Side-chain changes in a minibinder against a Bacillota HTH-type transcriptional regulator

A phenylalanine on a helix near the target's C-terminus lay amid side chains from several helices of the starting binder. The target was an HTH-type transcriptional regulator from Bacillota, possibly a single domain of it, and the binder was a 66-residue miniprotein. All structures and binding outcomes here were computed, and none was measured.

Target sequence: MNKPQKENINNKILLEFTKTIEMFGLTPLESRLFTYLYLADKPMTLDDMAEALGKSKTAMSTSIRTLADQNLVTRVWKKGVRKSLYKAHTQLFKAFMISYLNKWVEAVNQQKSAFIELEQMMKEIKRNHTNLKLKATEERLQEIIQFHQEMEDVFREVKKD

Starting binder: SKLKKIIKALKKVLKKMVHGDDDDDIDNFLEFLRLKRELIKVNPYAEFFFDLGKFSESEILSFLLQ

That phenylalanine, Phe147, belonged to a hydrophobic target surface that also included Met97, Trp104, Phe115, Met151 and Phe155. Each variant carried one change to the binder and was compared with the incumbent, the best design up to that point.

L10D replaced a leucine in binder helix 1 that rested against the target's Met151. The variant was predicted to bind far more weakly and was discarded. No reliable bound structure emerged, plausibly because a carboxylate is costly to bury in a nonpolar setting.

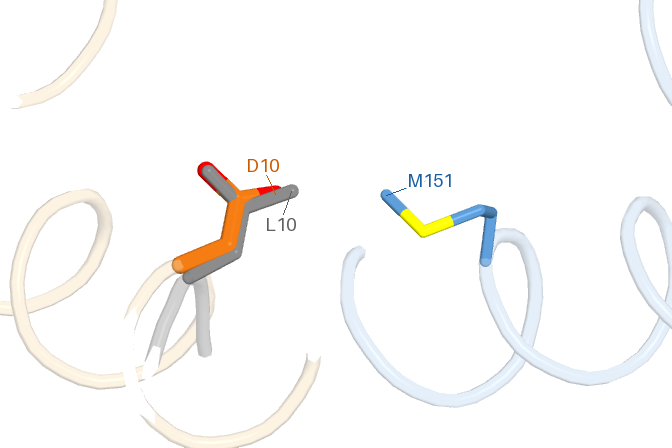
L10D beside the target's Met151, with the old side chain in gray, the new one in orange and target residues in blue. The close-ups each come from a single predicted structure, whose polar contacts are dashed; some don't hold up in repeat predictions, and the text doesn't count them.

In helix 2, L39K exchanged a leucine touching the target's Phe147 for lysine. Predicted binding fell sharply, and the leucine stayed. The complex could not be modelled with confidence, which suggested that this spot accommodated a charge poorly.

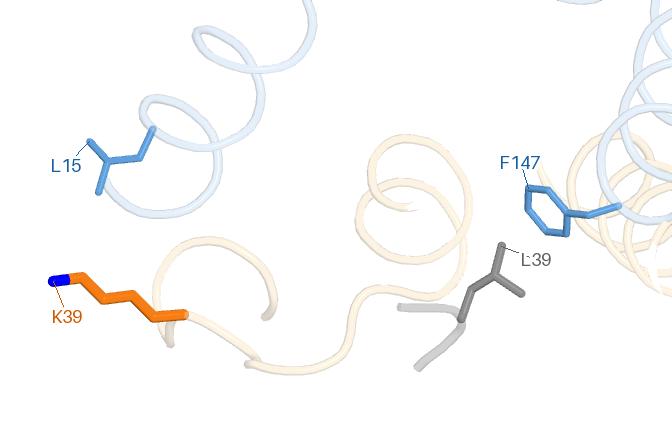
L39K laid onto the earlier design's pose, with the target's Leu15 and Phe147.

K54N altered a loop lysine that had no consistent contact with the target. Predicted binding was essentially unchanged, so the incumbent stood. Asparagine found no steady partner either.

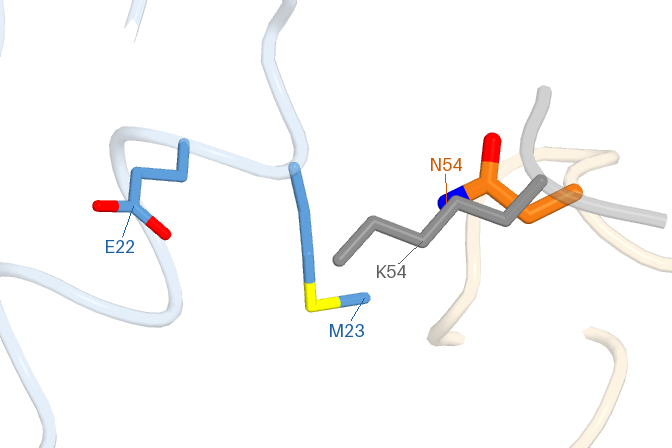
K54N with the target's Glu22 and Met23.

Q66E changed the binder's last residue, which only grazed the target's Arg140. The variant was predicted to bind about as tightly and was not kept. Although glutamate can pair with arginine, it too made only glancing contact, perhaps because chain ends tend to be mobile.

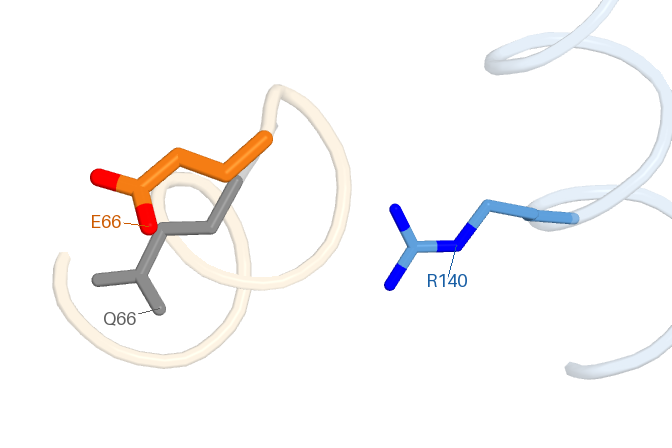
Q66E with the target's Arg140.

L14M substituted methionine for a helix 1 leucine lying against the target's Phe155 and Val158. This variant was predicted to bind more tightly and became the incumbent. Methionine retained both contacts and also reached the target's Met97 and Leu101, so its longer, flexible chain probably filled the space between the target helices more fully. Elsewhere, the binder's Asp22 and Asp25 lost their salt bridges to the target's Lys94, while Asp25 gained hydrogen bonds to the target backbone.

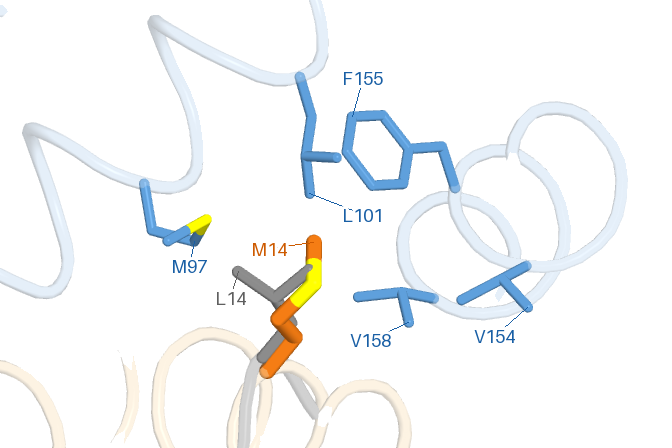
L14M with the target's Met97, Leu101, Val154, Phe155 and Val158.

K15E reversed the charge of the next residue, which touched the target's Val158 and formed a salt bridge with its Glu157. Predicted binding held level, and lysine was retained. Glutamate still touched Val158, but lost the bridge and sat near the like charge of the target's Asp161. Water may have screened these charges enough to make them unimportant.

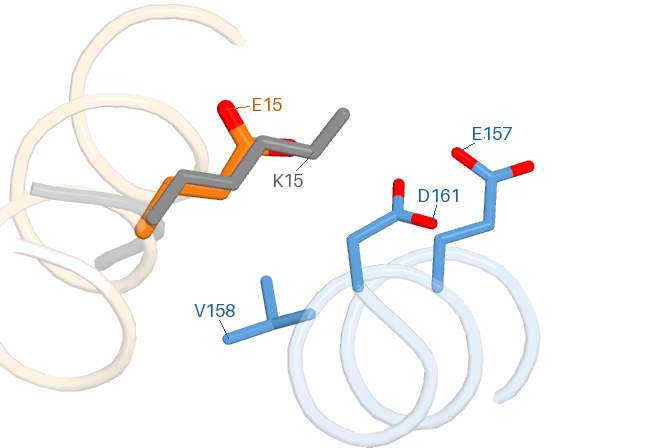
K15E with the target's Glu157, Val158 and Asp161.

F29I removed a helix 2 ring that contacted the target's Phe17, Thr20, Phe93 and Phe96. The prediction showed no real difference in binding, and the change was dropped. Isoleucine reached only Phe17 and Thr20. Either the lost aromatic contacts contributed little or shifts elsewhere compensated, including a restored salt bridge from the binder's Asp25 to the target's Lys94.

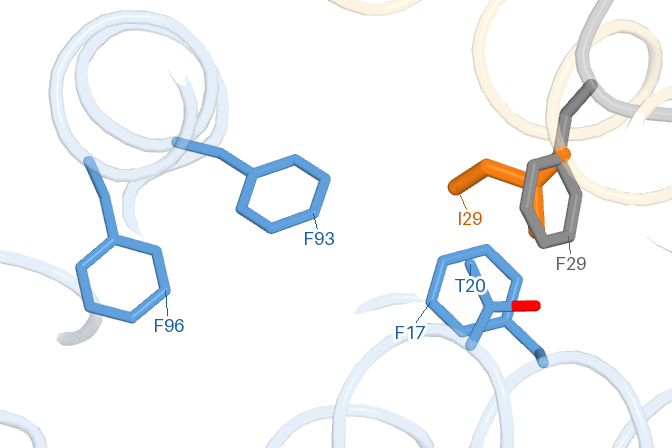
F29I with the target's Phe17, Thr20, Phe93 and Phe96.

K54E placed an acid at the loop position where lysine had no steady target partner. It was predicted to bind much like the incumbent, which remained. Glutamate also stayed unengaged, consistent with a position that contributed little to the interface.

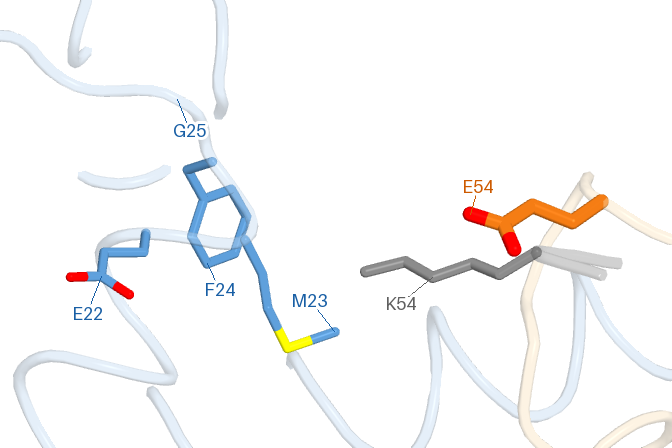
K54E with the target's Glu22, Met23, Phe24 and Gly25.

L39T put threonine in place of the helix 2 leucine, which in the incumbent touched both Phe147 and Met151 of the target. The variant was predicted to bind much more weakly and was rejected. Threonine kept Phe147 but no longer reached Met151. Together with the lysine result, this suggested a need for a sizeable nonpolar side chain, although threonine's lower helix propensity may also have mattered.

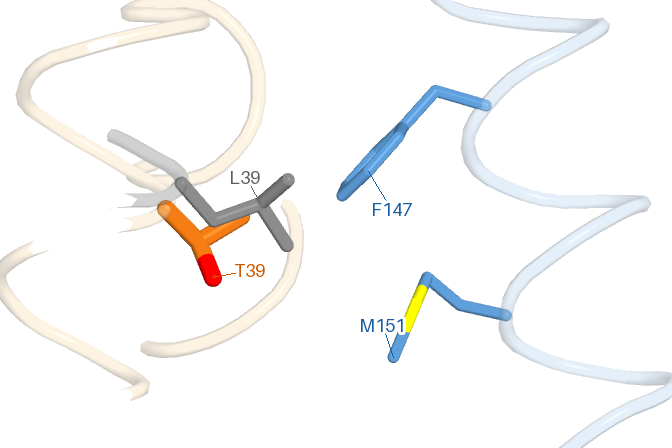
L39T with the target's Phe147 and Met151.

N43F introduced a ring at a loop asparagine that only brushed the target's Phe147. Predicted binding hardly moved, and asparagine stayed. The phenylalanine lay against the target's Glu143, Ile144 and Phe147, and the contacts did not explain why this added packing brought no benefit.

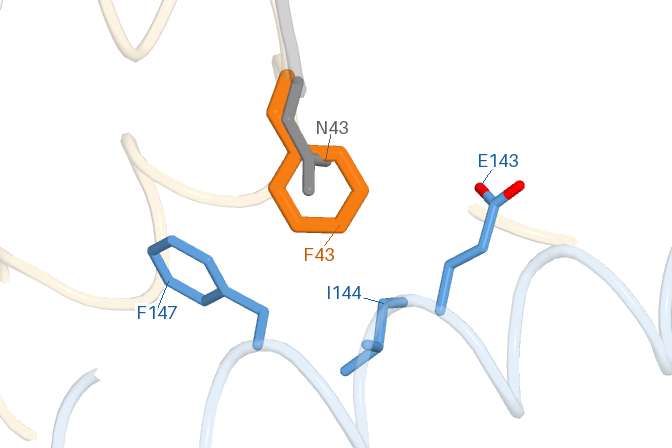
N43F with the target's Glu143, Ile144 and Phe147.

F48S shrank a helix 3 phenylalanine that had marginal contact with the target's Gln111. Binding was predicted to be about the same, leaving the incumbent in place. Serine made no lasting target contact, implying that the ring had supplied little.

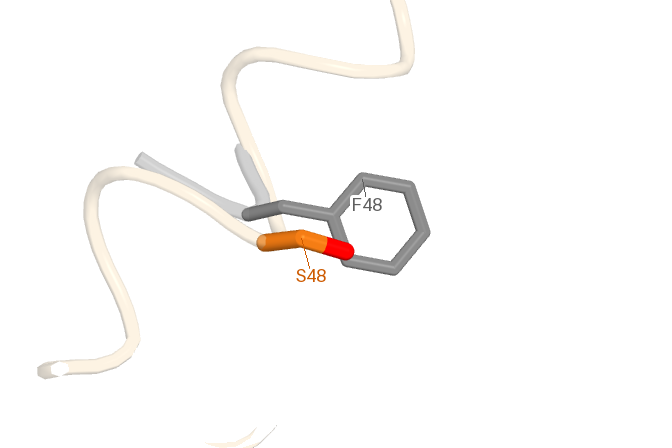
F48S, with no target residue close enough to be drawn.

F48L replaced the same ring, at the fringe of the target's Gln111, with leucine. This variant was also predicted to bind comparably and was set aside. Leucine had no steady contact either, and the position appeared indifferent to both size and polarity.

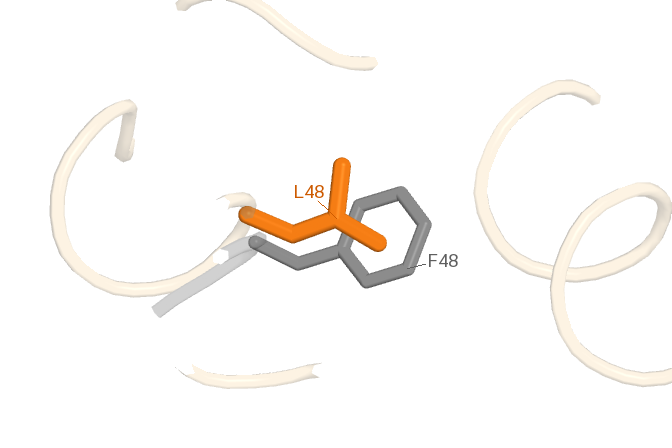
F48L, with no target residue near enough to be shown.

K15S shortened the helix 1 lysine that paired with the target's Glu157 and touched its Val158. No appreciable change in binding was predicted, so lysine again remained. Serine lost the salt bridge and scarcely reached Val158. As with glutamate, the bridge seemed dispensable.

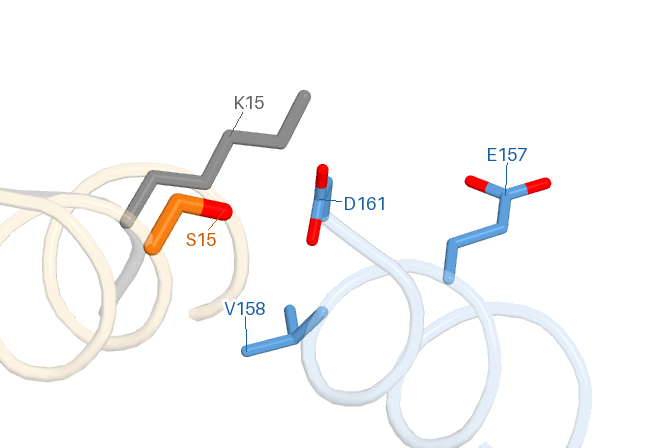
K15S with the target's Glu157, Val158 and Asp161.

Y45F removed the hydroxyl from a helix 3 tyrosine set against the target's Phe115, Ile144 and Phe147. The variant was predicted to bind more tightly, and it took over as incumbent, carrying L14M/Y45F. The ring kept Phe115 and Ile144, while the binder's Asn43 gained contact with Phe147 and the backbone of its Phe48 formed a hydrogen bond with the target's Gln111. The hydroxyl's hydrogen bond to the target's His148, seen in the starting design, was already absent before this change, so removing a poorly satisfied polar group from nonpolar surroundings may have helped.

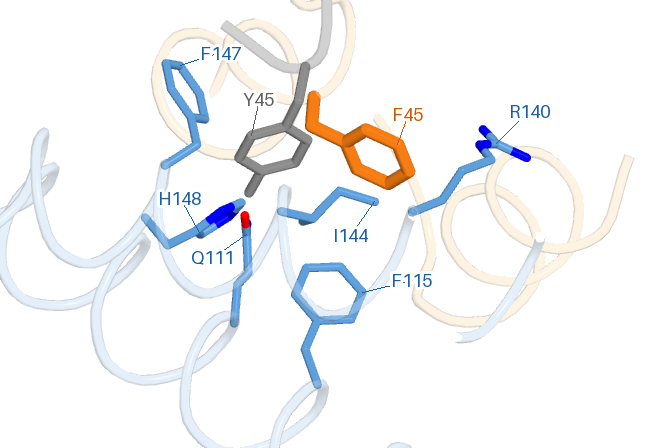
Y45F with the target's Gln111, Phe115, Arg140, Ile144, Phe147 and His148.

F32G stripped the side chain from a helix 2 phenylalanine that met the target's Met97 and Trp104. Much weaker binding was predicted, and the phenylalanine was kept. The variant yielded no dependable binding geometry. Glycine presumably left a cavity and may also have destabilized the helix, effects this variant could not separate.

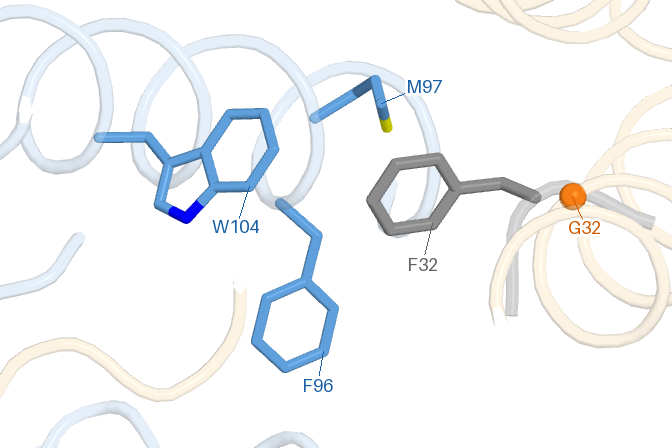
F32G with the target's Phe96, Met97 and Trp104.

F49I exchanged a helix 3 ring surrounded by the target's Ala107, Val108, Phe147, His148, Met151 and Phe155 for isoleucine. The resulting design was predicted to bind more tightly and replaced the incumbent. Isoleucine preserved all of these contacts except Ala107. The contacts alone did not account for the gain, though a smaller branched side chain may have fitted the pocket with less crowding.

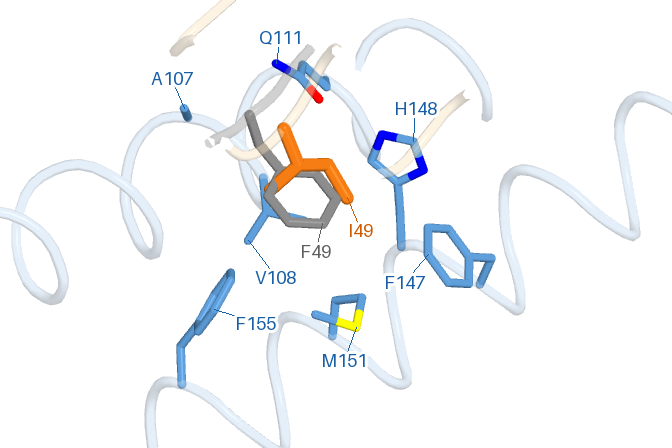
F49I with the target's Ala107, Val108, Gln111, Phe147, His148, Met151 and Phe155.

The best design overall carried L14M/Y45F/F49I. Its interface was modelled with confidence, and it was predicted to bind far more tightly than the starting design.

Final binder: SKLKKIIKALKKVMKKMVHGDDDDDIDNFLEFLRLKRELIKVNPFAEFIFDLGKFSESEILSFLLQ

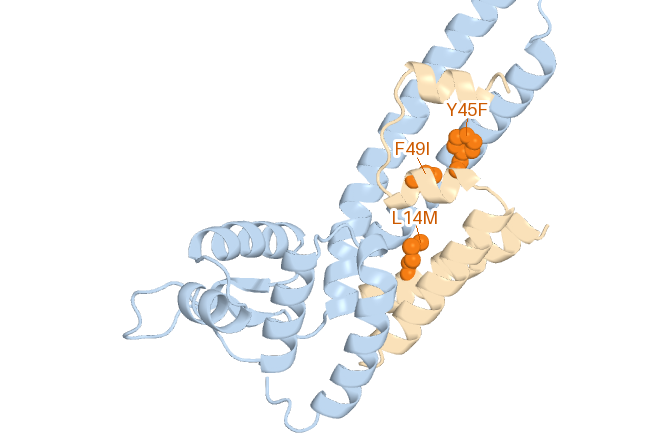
The final complex, with the target in pale blue, the binder in pale orange and the side chains that differ from the start as orange spheres.

For this target, the predictions favored well-fitted nonpolar side chains at the centre of the interface. At binder position 14, they favored methionine spanning the target's Met97, Leu101, Phe155 and Val158. At 45, they favored a ring without a hydroxyl against the target's Phe115 and Ile144, and at 49, isoleucine over phenylalanine between its Val108, Phe147 and Met151. They also supported keeping the binder's Leu10, its Leu39 against the target's Phe147 and Met151, and its Phe32 against the target's Met97 and Trp104. The changes to avoid were an acid at 10, a charged or small polar residue at 39, and glycine at 32. Binder positions 15, 29, 43, 48, 54 and 66 tolerated the substitutions tried, and neither altering peripheral charges nor adding a ring at 43 improved predicted binding.